User: The target is a type II toxin-antitoxin system RelE/ParE family toxin from Actinomycetes.

Target sequence: MTIWSIEYEGATFERFFSSLPEYEQAVLTAAIEHVLEAHGIDICSGEWGKPLGEGLYEFRVRRSLRAILAEAGAELPADLADTDRQVLLRVFCTFHGRKIVLLYSGYNKKTDTSEKRQQREIAKARKIHKQWKRQH

Starting minibinder: MLKFKITEEIAERLEENREIVYKRMKEEGRSPDAFHLFIEFVKRGEAGDVSVNSFRGMAFLKVLRVALKNGDEKLKKAIEEKSSEEILERLR

Computed backbone of the complex, before any changes:
């Protein structure tokens, strides 16, 4: 069994994660641990991932905390409220090296579902990716 | 590579802080379960060292800052003994 290492590039992803409400942070953390670390680029074989071209990928979280933990066989902490609420998160990344996922940026799709916002976020992630590629 | 050293002592301090942090987060109207998940996530990572540029390193920083805010002097000392100056600057 091989697990992927999850890294992040620059401050953009860290700011995105820190800006999320705590429930969204918990859901994304569970998704990273139980889906992204476990499957890496193979997320693109299902609903969890989408290639965006030129080495850029989208990690798509459309689950509740309860659903992620249940699918992973993990225990749900006691006293959790509202663990059935689905989040809609998008995280942009690349895959490189020996099983490394590099997180660039993300956004909370529930706050703005427009295609215009989505295209802006993809363009932002692509700039980060191109800059990273020049330095590596 | 810059790494956090997560010793057994540090892990023990985080566990003892879990109940305190849980109560405080609840009093502040924040979800205490996010902190619990971060602690479990950090513990399930590779034992010993965690890269500062990893997602687990970011999660460790978050839980550590909250625990240090509780005034846990034993935790503070354990971190200072095992961390380089560059690592300590990340905590400030």
């Amino acid at each position: 069994m091989t697990i992927w290492s999850i890294e992040y590039e620059g401050a953009t992803f860290e700011r995105f994660f820190s800006s999320l409400p705590e429930y969204e942070q918990a859901v994304l953390t569970a998704a990273i641990e139980h889906v992204l670390e476990a499957h890496g680029i193979d997320i693109c074989s299902g609903e969890w991932g989408k290639p965006l071209g030129e080495g850029l990928y989208e990690f798509r979280v459309r689950r509740s905390l309860r659903a992620i933990l249940a699918e992973a066989g993990a225990e749900l902490p006691a006293d959790l409220a509202d663990t059935d609420r689905q989040v809609l998160l998008r995280v942009f990344c690349t895959f490189h090296g020996r099983k490394i996922v590099l997180l660039y940026s993300g956004y909370n799709k529930k706050t703005d579902t427009s295609e215009k916002r989505q295209q802006r976020e993809i363009a932002k992630a692509r700039k980060i990716h191109k800059q990273w590629k020049r330095q590596h | 590579m810059l790494k956090f050293k997560i010793t057994e002592e540090i892990a023990e301090r985080l566990e003892e802080n879990r109940e305190i942090v849980y109560k405080r987060m609840k009093e502040e109207g924040r979800s205490p379960d996010a902190f619990h998940l971060f602690i479990e996530f950090v513990k399930r990572g590779e034992a010993g060292d965690v890269s500062v540029n990893s997602f687990r390193g970011m999660a460790f920083l978050k839980v550590l800052r909250v625990a240090l805010k509780n005034g846990d002097e034993k935790l503070k000392k354990a971190i200072e003994e095992k961390s380089s100056e560059e690592i300590l600057e990340r905590l400030r």

How does the binder sit?

Advisor: All structures and binding effects here are computed, not measured. The binder's second helix lies against the target's helical surface, with Leu37, Phe38 and Phe41 covering a patch around target Ala26 and Thr29. From the third helix, Phe55 and Met58 meet target Phe13 and Phe17. Binder Asn53 and Phe55 pair their backbones with target strand residues Tyr8 and Ile6, while Arg30, Arg44 and Arg56 form salt bridges to target Glu22, Glu33 and Glu37. Each round is compared with the template, the best design so far.

User: The first mutation is D33N. Binder Asp33, in helix 2, rests against target Leu80. Is this harmful or helpful to the complex?

Advisor: Very harmful, by prediction. The variant has no reliable pose. Asparagine keeps the size but removes the charge, so that charge may matter here, though the leucine contact does not explain why.

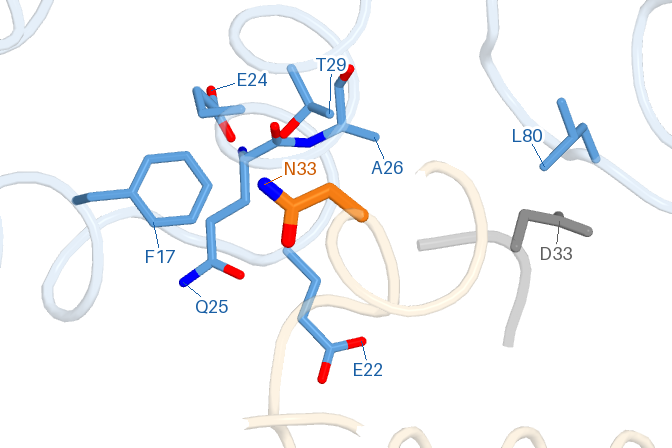
D33N overlaid on the template pose, with the old side chain gray, the new one orange, and target residues including Glu22, Ala26 and Leu80 blue. The close-ups each come from a single predicted structure, whose polar contacts are dashed; the discussion ignores those that don't recur across predictions.

User: Binder loop residue Ser54 only grazes target Ile6, Glu7 and Tyr8. Would S54Y be preferred over the template?

Advisor: No, the template is predicted to bind far better. No convincing arrangement emerges, perhaps because a bulky ring disturbs the backbone pairing on either side.

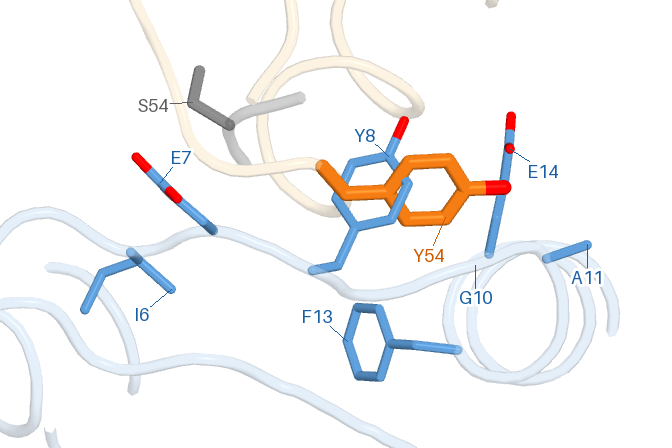
S54Y overlaid on the template pose, beside target Ile6, Glu7 and Tyr8.

User: Back at binder Asp33, next to target Leu80, does D33M improve or worsen binding?

Advisor: It greatly worsens predicted binding, and the binder's placement becomes uncertain. Simply offering the leucine a flexible, hydrophobic neighbor seems insufficient.

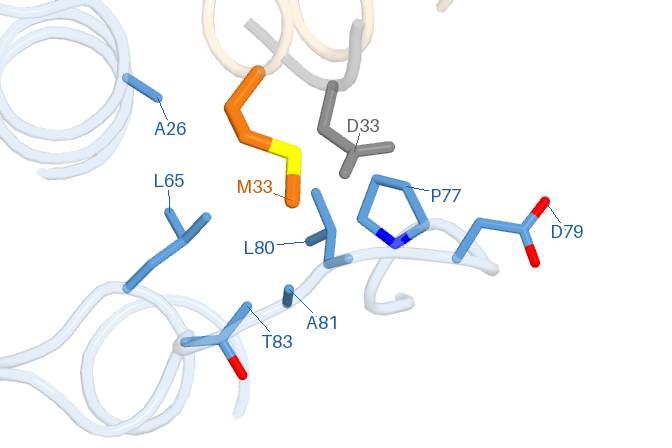
D33M overlaid on the template pose, near target Ala26, Leu65 and Leu80.

User: Binder Ser31, in the loop before helix 2, makes a backbone hydrogen bond to target Glu22. Is S31Y harmful or helpful?

Advisor: Strongly harmful in the prediction. There is no dependable pose to inspect, but this loop may lie too close to the target to accommodate a ring.

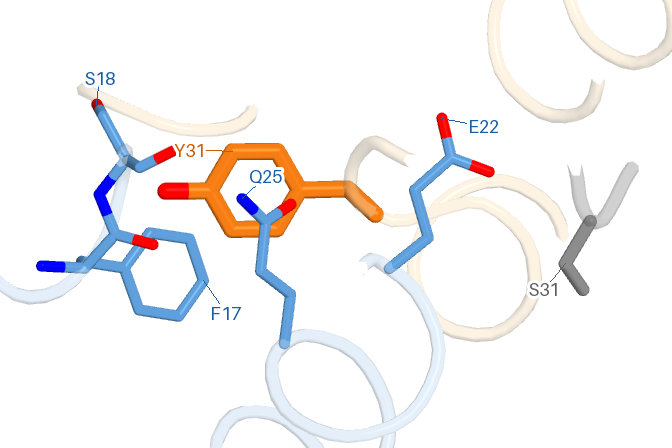
S31Y overlaid on the template pose, near target Glu22 and Gln25.

User: Binder Phe41, in helix 2, lies against target Thr29 and Glu33. Would F41Y be preferred?

Advisor: Yes, it is predicted to bind better and becomes the template. Tyr41 keeps those contacts and hydrogen-bonds to target Glu37, while binder Lys62 gains a hydrogen bond to target Ser18. The hydroxyl probably helps by reaching a polar partner without sacrificing the ring's packing.

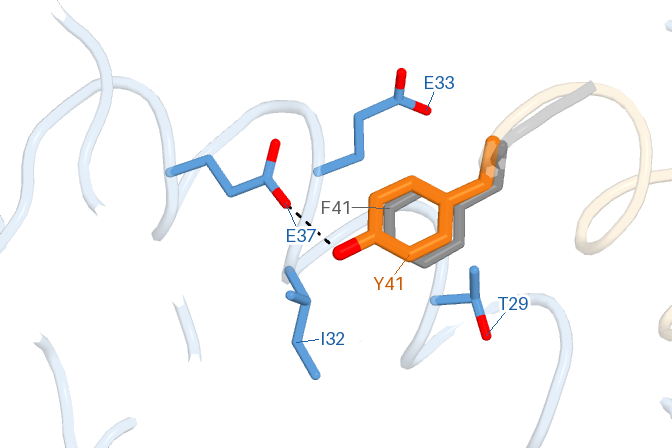
F41Y with target Thr29, Glu33 and Glu37.

User: Binder Tyr22, in helix 1, touches target Asp79. Does Y22I improve or worsen binding?

Advisor: It improves predicted binding and is carried forward. Ile22 hardly reaches Asp79, but binder His36 now packs against that residue, and binder Met58 against target Phe13. The benefit may be indirect, with a smaller side chain letting others settle.

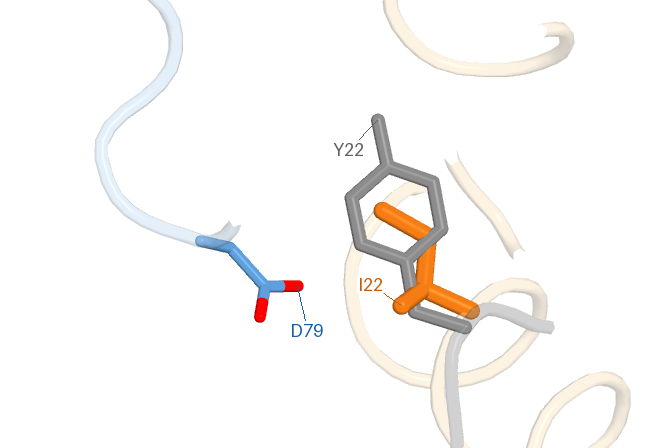
Y22I with target Asp79.

User: Binder His36, in helix 2, contacts target Pro77, Asp79 and Leu80, with a hydrogen bond to Asp79. Is H36Y harmful or helpful?

Advisor: Harmful, as modelled. Tyr36 retains only Pro77. The salt bridge from binder Lys26 to Asp79 also goes, as does the contact of binder Met58 with target Phe13. The compact, polar histidine probably fits this target loop better.

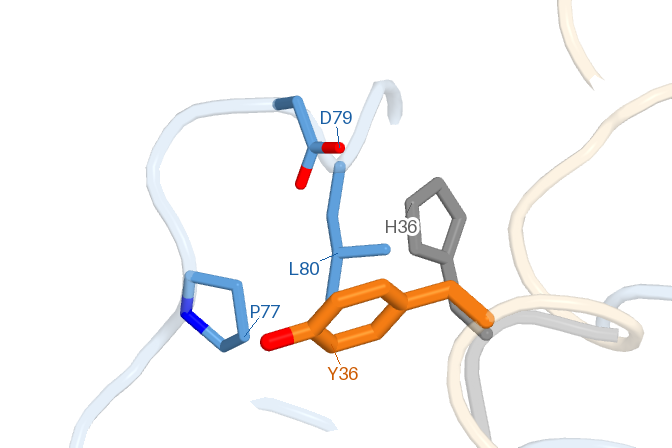
H36Y with target Pro77, Asp79 and Leu80.

User: Binder Arg90, in helix 5, forms a salt bridge with target Glu14. Would R90K be preferred?

Advisor: No, the template is expected to bind better. Lys90 has no lasting target contact, and binder His36 stops packing against target Asp79. Since the charge is unchanged, arginine's reach and broad hydrogen-bonding tip likely matter.

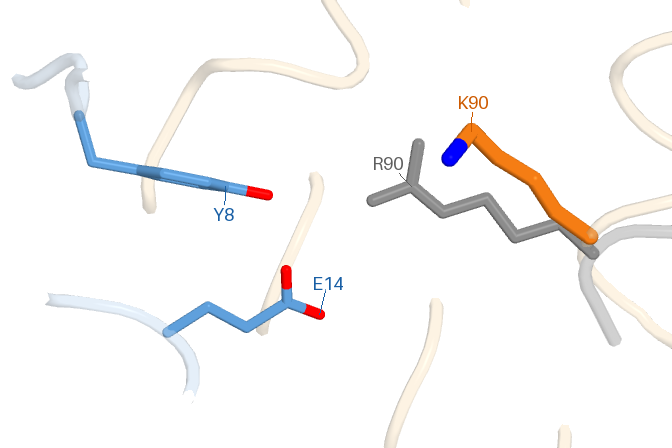
R90K with target Tyr8 and Glu14.

User: Binder loop residue Asn53 pairs backbone to backbone with target Tyr8. Does N53W improve or worsen binding?

Advisor: It sharply worsens predicted binding, leaving no trustworthy pose. A backbone bond still depends on local shape, and tryptophan may crowd the strand or bend the loop differently.

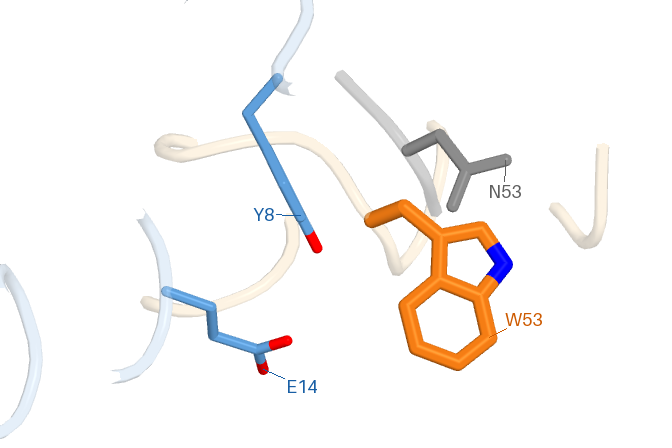
N53W overlaid on the template pose, near target Tyr8 and Glu14.

User: Binder Ala34, in helix 2, sits against target Glu22 and Gln25. Is A34V harmful or helpful?

Advisor: Harmful, by prediction. Val34 additionally touches target Ala26, but binder His36 loses its packing with target Asp79 and Leu80. The branched side chain may act as a wedge, gaining contact locally at a neighbor's expense.

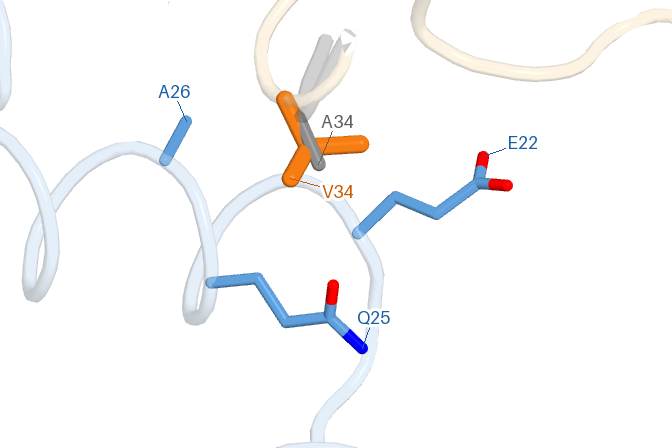
A34V with target Glu22, Gln25 and Ala26.

User: Binder Lys26, in helix 1, has a salt bridge to target Asp79. Would K26H be preferred?

Advisor: No, predicted binding favors the template. His26 makes no consistent contact with the target. Shorter and mostly uncharged, histidine is probably a poor substitute opposite this aspartate.

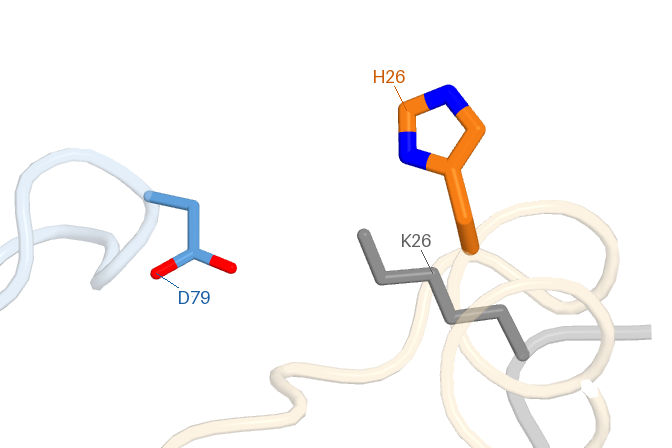
K26H with target Asp79.

User: Binder Lys62, in helix 3, lies against target Phe17 and hydrogen-bonds to Ser18. Does K62L improve or worsen binding?

Advisor: It worsens computed binding. Leu62 still touches Phe17, but its side chain cannot bond to Ser18. The site seems to suit lysine's combination of a nonpolar stem and a polar tip.

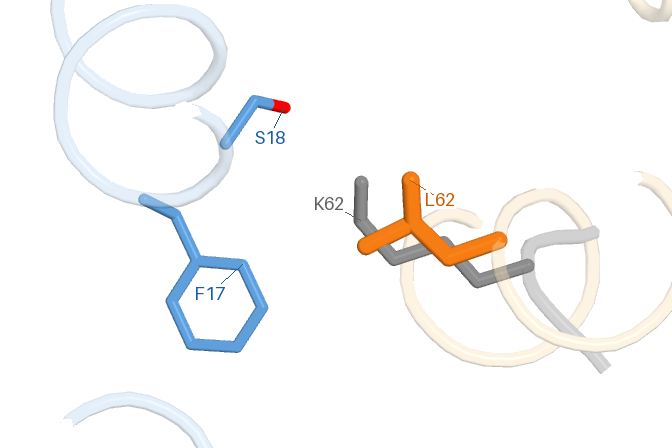
K62L with target Phe17 and Ser18.

User: In this template, binder Asp33 touches target Glu22, Tyr23 and Leu80. Is D33Y harmful or helpful?

Advisor: Helpful in the prediction, so it joins the template. The pose shifts, with Tyr33 lying against target Ala26, Thr29, Ala30, Leu69, Pro77 and Leu80. Binder Lys26 trades its bridge to target Asp79 for contact with Glu22, and binder Gly29 and Arg30 gain hydrogen bonds to target Gln25 and Ser18. Binder Ala34 and His36 let go of target Glu22 and Leu80, respectively.

A broad, rigid ring may fill this largely nonpolar patch well enough to repay the loss of aspartate, as asparagine and methionine apparently cannot in the starting design.

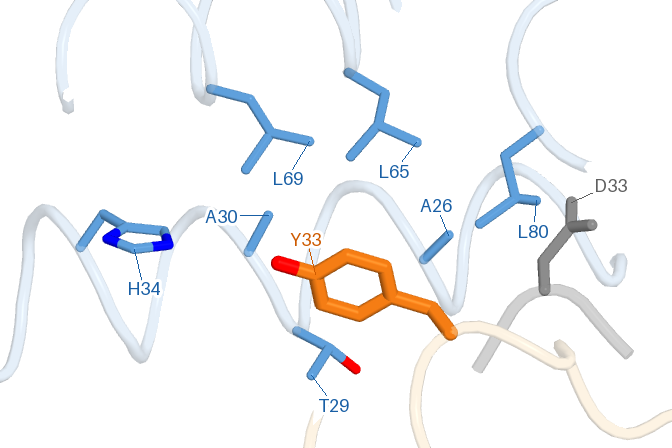
D33Y with the old binder overlaid on the new pose, near target Ala26, Thr29, Ala30, Leu69 and Leu80.

User: With binder Tyr33 spanning that patch, would Y33I be preferred?

Advisor: No, the template is predicted to bind far better. Ile33 keeps target Ala26, Thr29 and Leu80 but misses Ala30, Leu69 and Pro77, although binder Ile22 gains contact with target Asp79. As with methionine, hydrophobicity alone appears no match for the ring's shape.

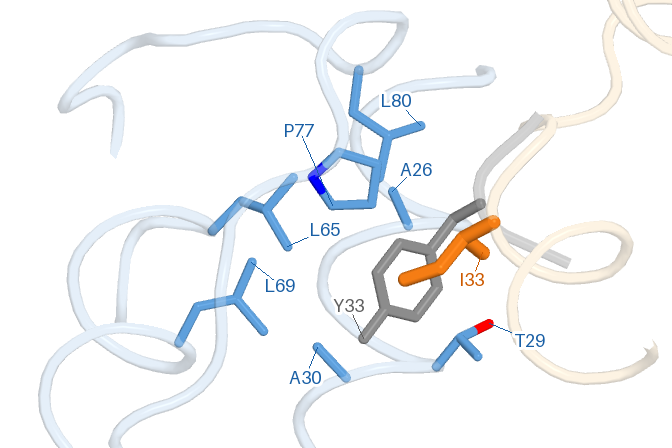
Y33I with target Ala26, Thr29, Ala30, Leu69, Pro77 and Leu80.

User: Binder loop residue Arg30 now hydrogen-bonds to target Ser18. Does R30I improve or worsen binding?

Advisor: It improves modelled binding and is kept. Ile30 only brushes target Glu22 and Gln25. Binder Lys62 picks up the bond to Ser18, and binder Ser31 bonds to the backbone of Glu22, while packing between binder Ser31 and target Ala26, and binder Pro32 and Glu22, is lost. The gain plausibly comes from the loop settling differently.

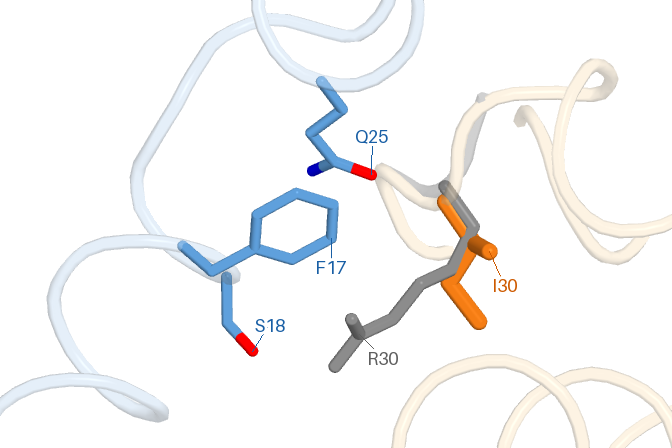
R30I with target Phe17, Ser18 and Gln25.

User: Binder Pro32, at the start of helix 2, touches target Leu80. Is P32V harmful or helpful?

Advisor: Neither; it is predicted to be roughly neutral, and the template stays. Val32 keeps the Leu80 contact, suggesting that either small nonpolar residue serves. Binder Lys26 loses contact with target Glu22, and binder Tyr33 loses a hydrogen bond to target Glu33, at no clear cost.

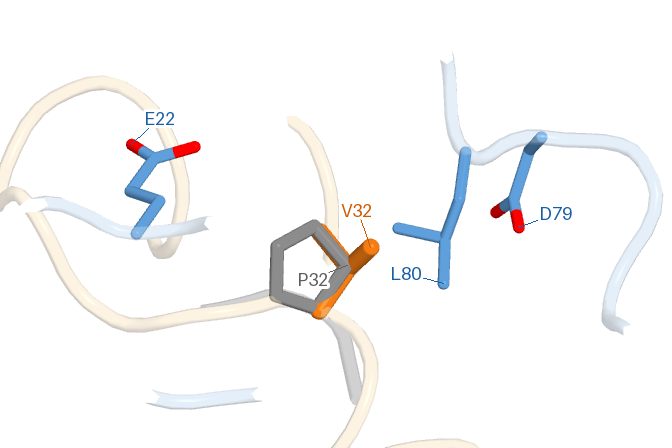
P32V with target Glu22, Asp79 and Leu80.

User: Binder Ser31 now touches and hydrogen-bonds to target Glu22 and Gln25. Would S31D be preferred?

Advisor: No, the template's predicted binding is much better. Asp31 keeps Gln25, touches target Ala26 and bonds to Thr29, but loses the bond to the Glu22 backbone. Binder Pro32 gains contact with Glu22, while binder Tyr33 loses its bond to target Glu33. Aspartate cannot replace serine's hydroxyl as a donor, and its charge may be unwelcome on this acidic surface.

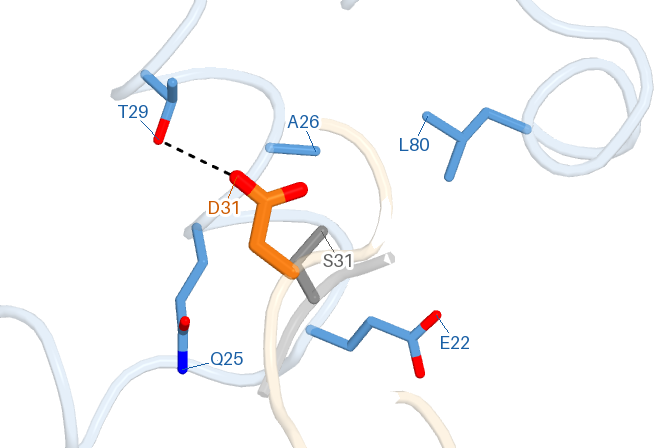
S31D with target Glu22, Gln25, Ala26 and Thr29.

User: Binder Arg18, in helix 1, has only a glancing contact with target Asp79. Does R18K improve or worsen binding?

Advisor: Neither; the prediction looks neutral, so Arg18 stays. Lys18 has no persistent target contact, and there is probably little to lose at this peripheral position.

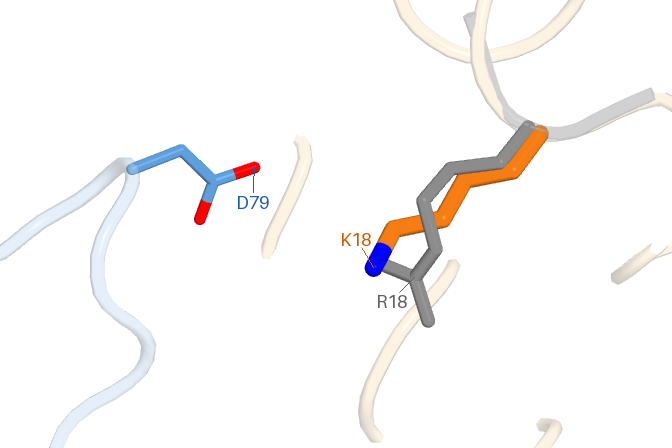
R18K with target Asp79.

User: Which design is best overall?

Advisor: The one carrying Y22I+R30I+D33Y+F41Y. It has a confidently modelled interface and is predicted to bind far better than the start.

Its sequence: MLKFKITEEIAERLEENREIVIKRMKEEGISPYAFHLFIEYVKRGEAGDVSVNSFRGMAFLKVLRVALKNGDEKLKKAIEEKSSEEILERLR

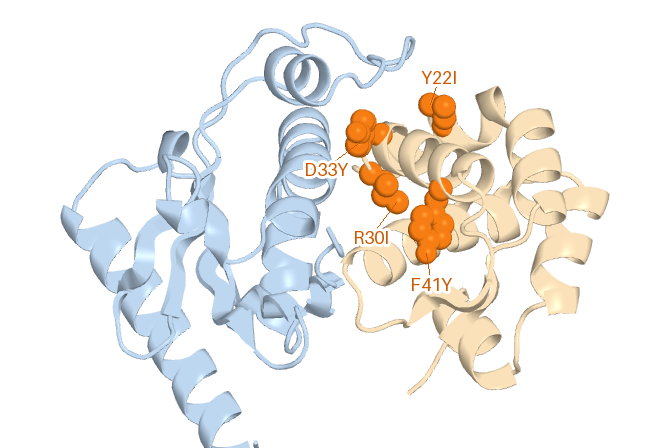
The whole final complex, with the target pale blue, the binder pale orange and the side chains that differ from the start as orange spheres.

User: What does this target want from a binder?

Advisor: The predictions favor tyrosine at binder position 33, packed between the target's Ala26 to Ala30 stretch and its Pro77 and Leu80. Nearby, they favor a small hydrogen-bond donor at 31, alanine at 34 and histidine at 36. Isoleucine at 22 and 30 seems to help indirectly. Tyr41, Lys26 and Arg90 are each preferred in their own rounds, although the polar contacts behind those preferences are not evident in the final pose.

Across the interface, binder Asn53 and Phe55 pair with the target strand, while Phe55 and Met58 cover target Phe13 and Phe17. Binder Arg44, Arg56 and Lys62 supply positive charge to target Glu33, Glu37 and Glu14, with Lys62 also bonding to Ser18. The case for positions 44, 55, 56 and 58 rests on modelled contacts alone.

The predictions argue against bulky rings at binder loop positions 31, 53 and 54, aspartate at 31, leucine at 62, and asparagine, methionine or isoleucine at 33. They favor added bulk where it fills a patch or reaches a polar partner, and compact side chains where the two backbones meet.